# Substitutions in a minibinder designed against a Bacteroides sugar nucleotide hydrolase

Target, UDP-2,4-diacetamido-2,4,6-trideoxy-beta-L-altropyranose hydrolase: MTKRKIFFRADAGAQIGYGHFIRTLALADMLRDDFDCTFLTQSPSEYQQKEVEKVCPLVALPSDDSKFEKFIDCLKGEEIIVLDNYFYTSEYQKQIKEKGCKLVCIDDMHDKHYYADVVINHGLTDENLFDVEPYTRLCLGFDYALLRRPFIQVSNTVKLPNSWFISFGGTDFLNLTEKILKAIHDDPRVDSITVVIGDAYKYIENLKNYPKATIEKNLTAEEMADVMRKAQYAILPSSSVCIEALACRCKVAAGFFVSNQQPYHDEWSRNGFIWGLGNIAENIHSGIIDQLSESSLYVRVAFTNIVSKYIEIFKQL

Starting binder, 65 residues: MAMTREQMQELAAEQYMDFLSFMLQSAKRKGGFTDDELDAIRDVTDAFLDVMENDGDPEDFMDMF

Co-folded model of the target and the binder:
């Protein structure tokens, strides 16, 4: 049986963050049994190699601009191509389409014209934000959440009372992690805090001052889901980690610290999925605990049939 | 017509200018920068200059955001 080929292309820097990589690999994992999947990424780290090999074969690309031509040179025209990165211009999309491929783009910024057959943005729902071709199918909002497999699975995990989860990933160059800790740590309604940091976080010695906080890094998808499922509350950036926390039934407060997070913050806050903290680059308000712990308003987000939806969408390409 | 390093540098510059504009708007509202914010601006600027003047990886810079 000859399965249709899918090439997943998501680059990450060696040092900082894997957000595009993680969500694109999550999609590959959903499709791995129905398609002949290959993941292509620039200069993959040992971590990336290990994680991709659990799902599908990995092809390394260089980290310089030759990566773009080398990827095009791999295409025979029969493949479905999934792109997830800042640098895939409308012109690059045309090159891929001109090879005969079907094209799927995962969007963050809705800042370019898409020639893709499918555009995915799992955090926004306003179709008017997207500049696409008449044939483009938009896959928008939490019905299309790019959740790693452990976050889709049903869990009977009991929440620990007054337990909090914090993760600002990457470098956290504003040290929002410690600013949040200063705001909540000493409150008697906080019993425990799990803090996940990235490898580039430079303030780790400061975190030793917070005995309620347990510092974690390099968690597997399974370990991250376990931590979030046990946490009652989460304080997060307005990014994909919020979707994971919502899948784990955390009460989520989220803010933004860069402009590209603000549309997600505003939409999720308006819809009642998160308690909106606003611009956390400016302020971290001490009232977070009052807002989350005393709120009776709770919107349950349903993450049903995501895998089967994606399988059907890709089979129709 | 593959994307070139110059085109990647242009996108990084757009992100960097957006970051600076975001930080400046915040500083105008609150009357200045804290020492921590000045350190963050320095760190982001150093990463940006590494992309523009050295062999820094544009993916590393963009992933900060």
């Amino acid at each position: 049986m000859t399965k249709r080929k899918i090439f997943f292309r998501a680059d990450a820097g060696a040092q900082i963050g894997y957000g595009h990589f993680i969500r694109t690999l999550a999609l590959a994992d959903m499709l791995r049994d129905d398609f002949d999947c290959t993941f292509l990424t620039q200069s993959p780290s040992e971590y990336q190699q290990k994680e991709v090999e659990k799902v599908c074969p990995l092809v390394a690309l260089p980290s310089d601009d030759s990566k773009f031509e080398k990827f095009i040179d791999c295409l025979k025209g029969e493949e479905i191509i999934v792109l997830d990165n800042y640098f895939y211009t409308s012109e690059y999309q045309k090159q891929i389409k001109e090879k005969g491929c079907k094209l799927v783009c995962i969007d963050d910024m809705h800042d370019k014209h898409y020639y893709a057959d499918v555009v995915i943005n799992h955090g926004l729902t306003d179709e008017n934000l997207f500049d696409v071709e008449p044939y483009t199918r938009l896959c928008l909002g939490f019905d299309y959440a790019l959740l790693r497999r452990p976050f889709i699975q049903v869990s009977n995990t009991v929440k620990l009372p007054n337990s909090w989860f914090i993760s600002f990933g990457g470098t956290d160059f504003l040290n929002l992690t410690e600013k949040i800790l200063k705001a909540i740590h000493d409150d008697p309604r906080v019993d425990s805090i799990t803090v996940v940091i990235g490898d580039a976080y430079k303030y780790i010695e400061n975190l030793k001052n917070y005995p309620k906080a347990t510092i974690e890094k390099n968690l597997t998808a399974e370990e991250m889901a376990d931590v979030m499922r046990k946490a009652q509350y989460a304080i997060l950036p307005s990014s994909s980690v919020c979707i994971e926390a919502l899948a784990c039934r955390c009460k989520v407060a989220a803010g933004f610290f860069v402009s590209n997070q603000q549309p997600y913050h505003d939409e999720w806050s308006r819809n009642g999925f998160i308690w909106g903290l606003g611009n956390i680059a400016e302020n971290i308000h001490s009232g977070i605990i009052d807002q989350l712990s005393e709120s009776s308003l709770y919107v349950r987000v349903a993450f049903t049939n995501i895998v089967s939806k994606y399988i059907e969408i890709f089979k129709q390409l | 017509m593959a994307m070139t390093r110059e085109q990647m540098q242009e996108l990084a510059a757009e992100q960097y200018m957006d970051f600076l504009s975001f930080m400046l708007q915040s500083a105008k509202r609150k009357g200045g920068f804290t020492d921590d914010e000045l350190d963050a601006i320095r760190d982001v600027t150093d990463a940006f200059l590494d992309v523009m003047e050295n062999d820094g990886d544009p993916e590393d810079f963009m992933d900060m955001f």

The site consisted mainly of target loops, which presented aromatic surfaces at Tyr86 and Phe87, at Phe173, and at Phe256 and Phe257, with polar and charged residues nearby. The binder had three helices. All structures and binding changes were computed, not measured in the laboratory. Each mutant was built on the incumbent, the best design up to that point, and compared with it.

## Aspartate 57 to glutamate and aspartate 63 to glutamate

Binder Asp57 hydrogen-bonded to target Gln42, while binder Asp63 bonded to the backbone of target Gly13 and lay against Ile16 and Gly17. When both were lengthened, predicted binding weakened, and the starting design stayed. Glu57 only grazed target Ser63, and Glu63 shifted to target Tyr18 and His20. With charge conserved, the shorter reach of aspartate probably mattered at one or both positions.

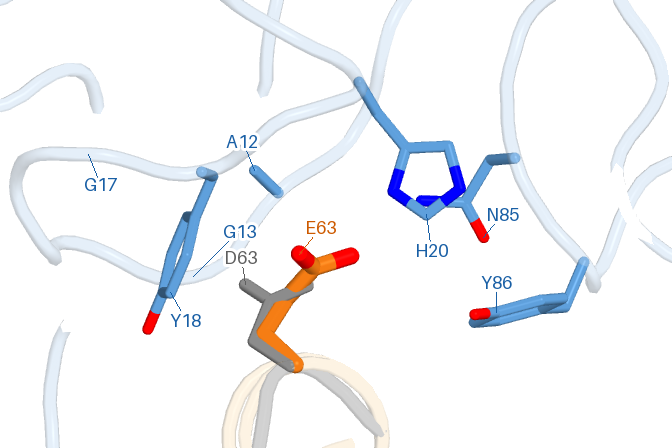
Aspartate 63 to glutamate near target Gly13, Tyr18 and His20, with the old side chain gray, the new one orange and target residues blue. These views use one predicted model apiece and draw its polar contacts as dashes; some don't hold up in repeat predictions, and the text doesn't count them.

## Lysine 30 to arginine and phenylalanine 65 to tryptophan

Binder Lys30 skimmed target Ala281 and Glu282, and binder Phe65 rested on target Phe173 and Val258. Relative to the incumbent, this mutant was a poorer predicted binder and was dropped. Arg30 remained peripheral, and Trp65 gained no new partners. At the other end of the binder, Met3 lost target Phe68 and Met8 lost target Asp65, which suggested a small shift in seating.

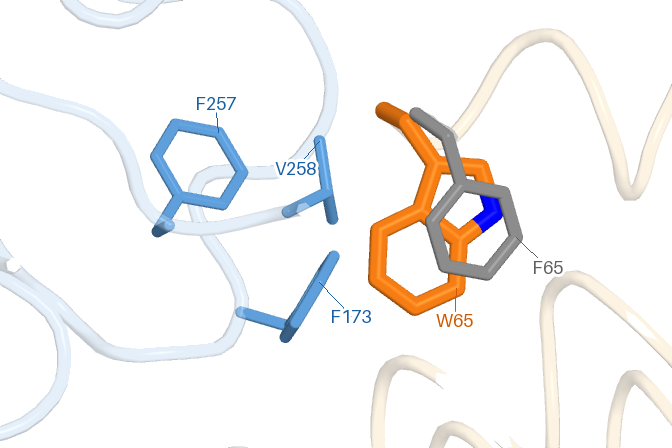
Phenylalanine 65 to tryptophan beside target Phe173, Phe257 and Val258.

## Aspartate 63 to threonine and phenylalanine 65 to tyrosine

Binder Asp63 engaged the target's Gly13 loop, and binder Phe65 covered target Phe173 and Val258. Owing to these substitutions, the modelled complex weakened greatly, and the mutant was rejected. It could not be placed reliably on the target. Threonine may have been a poor replacement for a carboxylate at the loop backbone, or tyrosine's hydroxyl may have been unsuited to a nonpolar surface.

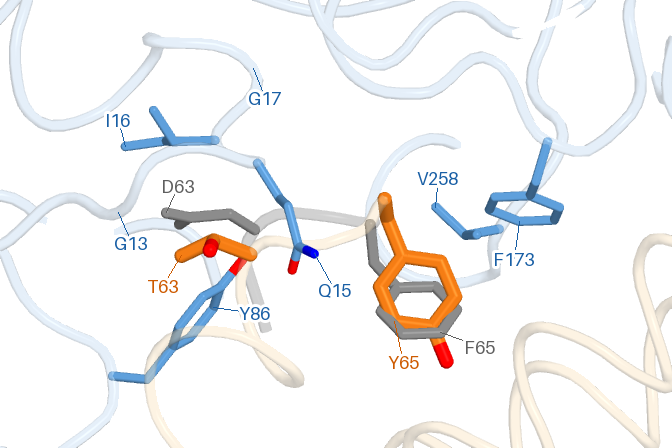
Aspartate 63 to threonine and phenylalanine 65 to tyrosine, with target Gly13, Ile16, Phe173 and Val258.

## Aspartate 18 to serine and glutamate 37 to asparagine

Binder Asp18 hydrogen-bonded to target Ser259, whereas binder Glu37 lay just within reach of target Leu174 and Ala281. This mutant showed sharply reduced predicted binding and was discarded. Its position on the target was uncertain. Serine may have been too short to keep the Ser259 bond, although asparagine, a weak helix former, could also have unsettled the second helix.

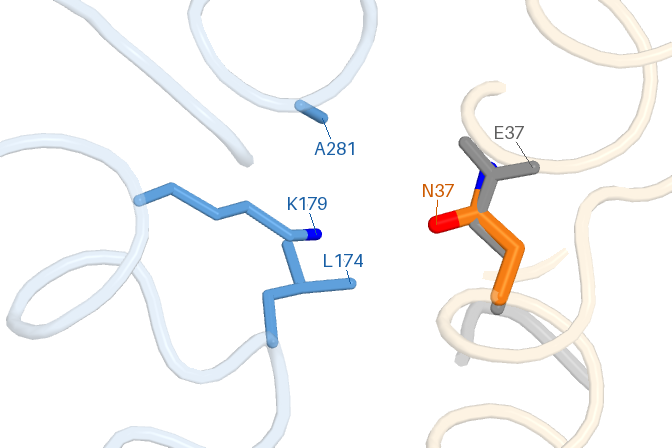
Glutamate 37 to asparagine near target Leu174, Lys179 and Ala281.

## Serine 26 to glutamine and proline 58 to isoleucine

Binder Ser26 hydrogen-bonded to target Glu282, and binder Pro58, at the start of the third helix, packed against target Phe87. When these substitutions were applied, predicted binding weakened, leaving the incumbent in place. Gln26 lost the bond, while Ile58 still met Phe87. That lost bond or the removal of proline's rigidity could have contributed.

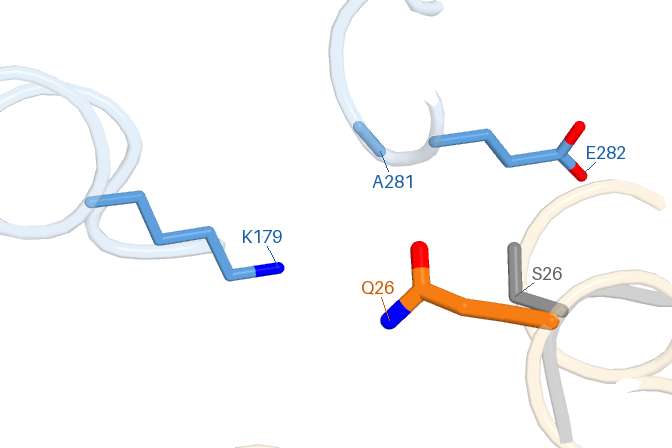
Serine 26 to glutamine near target Ala281 and Glu282, with the old binder laid onto the new pose.

## Methionine 3 to tyrosine and glutamate 37 to glutamine

Binder Met3 lay across target Phe68, Phe87 and Thr89, and binder Glu37 sat at the interface rim. Relative to the incumbent, the mutant was a roughly equivalent predicted binder and was not adopted. Tyr3 kept those partners, reached target Tyr92 and hydrogen-bonded to Phe87 and Thr89, while Gln37 bonded to the backbone of target Ala281. The new bonds may merely have compensated for displaced water.

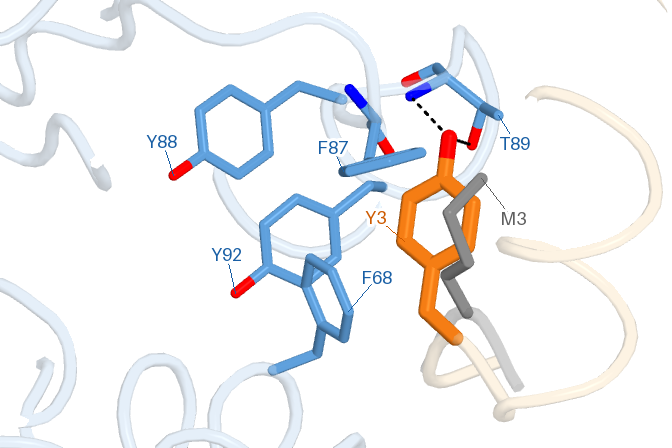
Methionine 3 to tyrosine among target Phe68, Phe87, Thr89 and Tyr92.

## Phenylalanine 19 to isoleucine and alanine 40 to leucine

Binder Phe19 and Ala40 both contacted target Phe173, and Ala40 also touched target Leu174. Owing to this pair, the predicted complex became far weaker, and neither substitution was kept. No dependable binding geometry emerged. Both new residues were hydrophobic, so shape was the likelier problem: isoleucine lacked a flat ring, and leucine may have crowded a space sized for a methyl group.

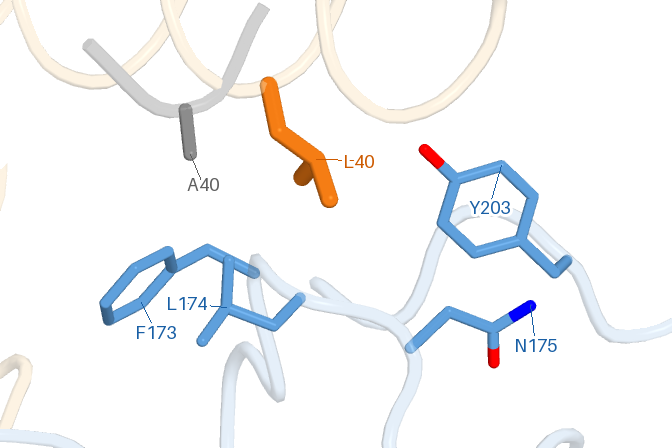
Alanine 40 to leucine beside target Phe173, Leu174 and Tyr203.

## Methionine 1 to asparagine and methionine 64 to isoleucine

Binder Met1 brushed target Glu91 and Gln95, and binder Met64 brushed target Thr171 and Phe173. The mutant showed reduced predicted binding and was set aside. Asn1 stayed marginal and Ile64 packed against Phe173, while binder Ala40 lost target Leu174 and binder Ser26 lost its bond to target Glu282. These modest changes did not clearly explain the decline.

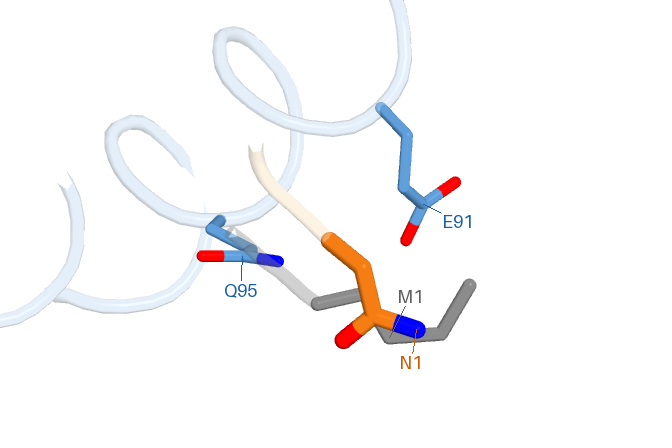
Methionine 1 to asparagine near target Glu91 and Gln95.

## Phenylalanine 19 to histidine and phenylalanine 65 to glycine

Both binder rings packed against target Phe173, with Phe65 also reaching target Val258. When they were replaced, predicted binding fell steeply, and the incumbent stood. The mutant had no well-defined placement. One ring had become polar and the other had been removed, probably leaving Phe173 without enough nonpolar cover.

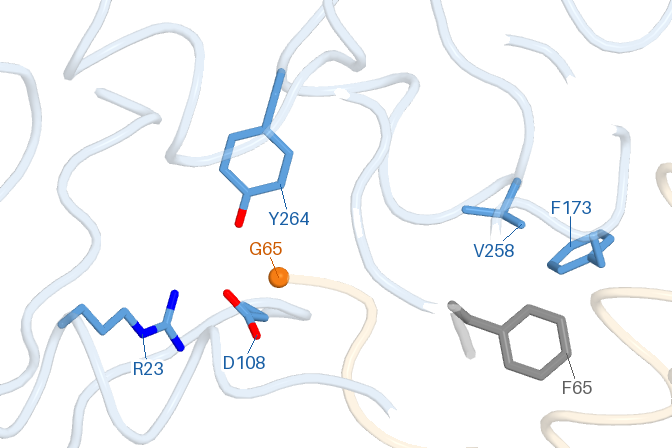
Phenylalanine 65 to glycine near target Phe173 and Val258, with the mutant laid onto the earlier design's pose.

## Aspartate 36 to alanine and glutamate 59 to histidine

Binder Asp36 lightly touched target Lys179. Binder Glu59 formed a salt bridge with target Lys67, hydrogen-bonded to Asn85 and packed against Gln42 and Phe87, despite lying near the like-charged target Asp11. Relative to the incumbent, the mutant was a much poorer predicted binder and was rejected. Its contacts could not be assigned with confidence. Disruption of the Glu59 network was a plausible cause, although both substitutions removed an acid near a target lysine.

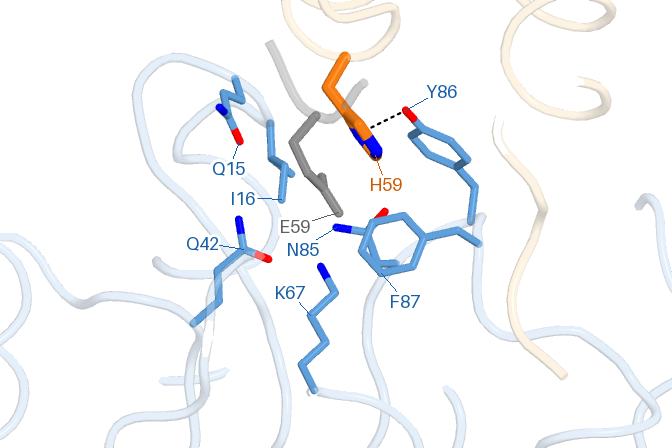
Glutamate 59 to histidine among target Gln42, Lys67, Asn85 and Phe87.

## Glutamate 37 to leucine and aspartate 60 to asparagine

Binder Glu37 bordered target Leu174 and Ala281, while binder Asp60 lay on target Gly13 and bonded to the backbone of target Ala14 and Gln15. Owing to these substitutions, the modelled complex strengthened, and the mutant became the incumbent. Leu37 still made only light contact, and Asn60 kept the Ala14 bond. Binder Asp36 gained a salt bridge with target Lys179. Leucine may have suited its nonpolar neighbours and helped to seat the second helix, but its effect was not isolated.

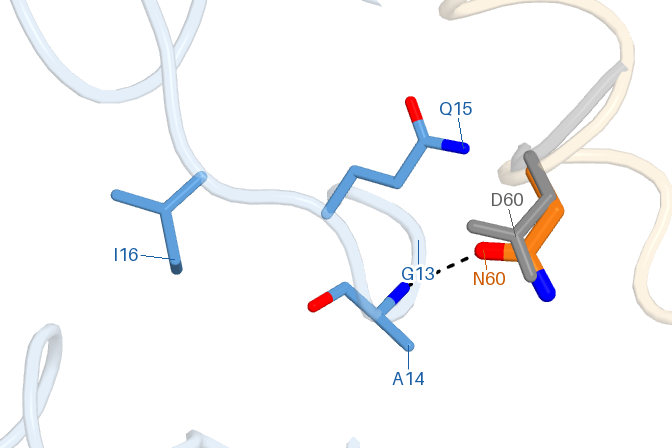
Aspartate 60 to asparagine beside target Gly13, Ala14 and Gln15.

## Leucine 11 to proline and lysine 30 to tryptophan

Binder Leu11 packed against target Phe87, and binder Lys30 now lay against target Glu282. This mutant showed greatly reduced predicted binding and was not carried forward. Pro11 touched target Tyr86 and Phe87, and Trp30 bonded to the Glu282 backbone. However, binder Met8 lost Phe87, and the Asp36 bridge to target Lys179 disappeared. Proline probably distorted the first helix, and removing a positive charge beside Glu282 may have added to the cost.

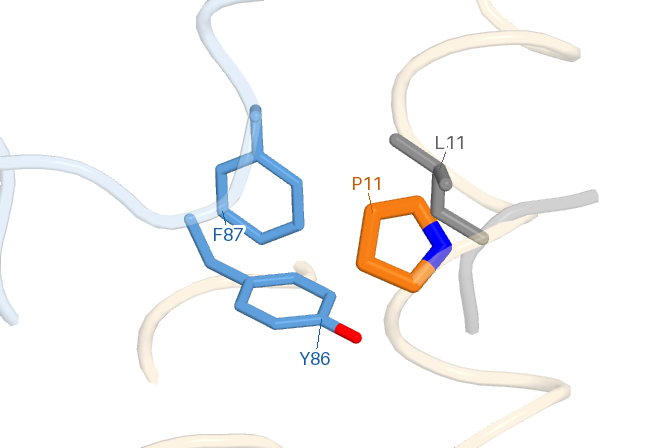
Leucine 11 to proline against target Tyr86 and Phe87.

## Leucine 11 to phenylalanine and aspartate 43 to isoleucine

Binder Leu11 contacted target Phe87, and binder Asp43 formed a salt bridge with target Lys202. When both were substituted, predicted binding strengthened, and this mutant replaced the incumbent. Phe11 spanned target Phe87 and Thr89, while Ile43 packed against target Phe173 and Lys202. Added nonpolar contact at one or both aromatic patches apparently outweighed the lost salt bridge.

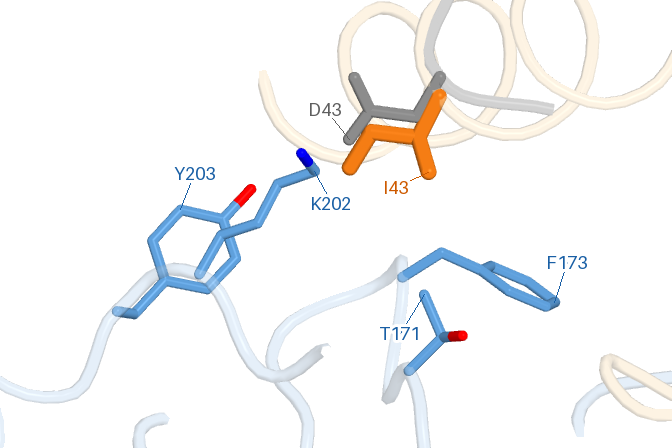
Aspartate 43 to isoleucine near target Phe173, Lys202 and Tyr203.

## Glutamine 15 to lysine and asparagine 60 to aspartate

Binder Gln15 scarcely reached target Met109. In this incumbent, binder Asn60 lay on target Gly13 and bonded to the backbone of target Ala14 and Gln15. Relative to the incumbent, the mutant was a better predicted binder and was adopted. Lys15 hydrogen-bonded to target Asn260, and the restored Asp60 kept Gly13 and Ala14. The new lysine contact may have contributed. Because a gain accompanied each direction of change at position 60, either residue appeared acceptable there.

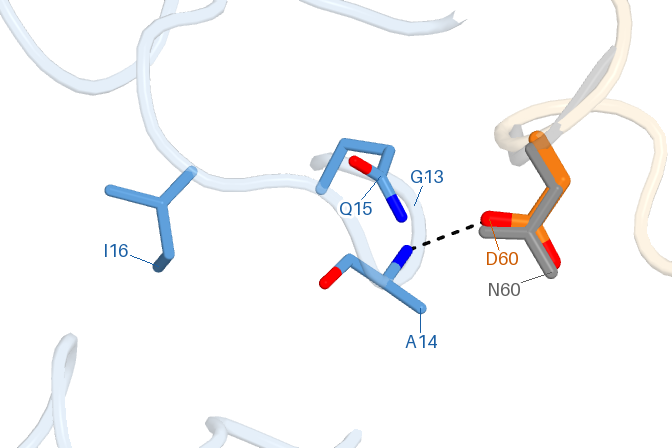
Asparagine 60 to aspartate beside target Gly13, Ala14 and Gln15.

## The resulting design

Best design overall: MAMTREQMQEFAAEKYMDFLSFMLQSAKRKGGFTDDLLDAIRIVTDAFLDVMENDGDPEDFMDMF

This design carried leucine 11 to phenylalanine, glutamine 15 to lysine, glutamate 37 to leucine and aspartate 43 to isoleucine. It was predicted to bind far better than the starting design, and its interface was modelled with confidence.

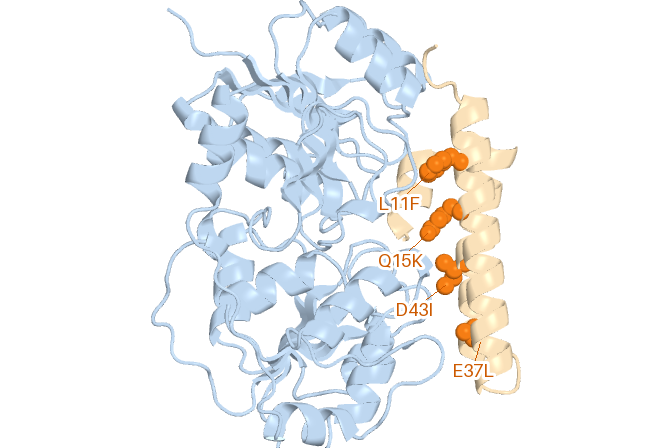
The whole final complex, with the target pale blue, the binder pale orange and side chains that differ from the start as orange spheres.

## What the predictions favored

Because substitutions came in pairs, individual preferences remained inferences. The predictions favored nonpolar cover on the target's aromatic patches. Binder Met3, Met8, Phe11, Pro58 and Met62 surrounded target Phe87. Target Phe173 was enclosed by binder Phe19 and Phe65, the small Ala40, and the aliphatic Ile43, Val44 and Met64. Binder Phe22, never varied, covered target Phe256 to Ser259.

Around these patches, the favored design used acids at binder positions 18, 36, 57, 59 and 63, facing target Ser259, Lys179, Gln42, Lys67 and the Gly13 backbone, respectively. Binder Lys15 reached target Asn260, binder Arg29 and Lys30 met target Glu282, and leucine occupied the rim at position 37.

The results argued against replacing Phe19 or Phe65, enlarging Ala40, altering the length or charge of those acids, or placing proline within the first helix. Extra hydrogen bonds did not by themselves ensure stronger predicted binding.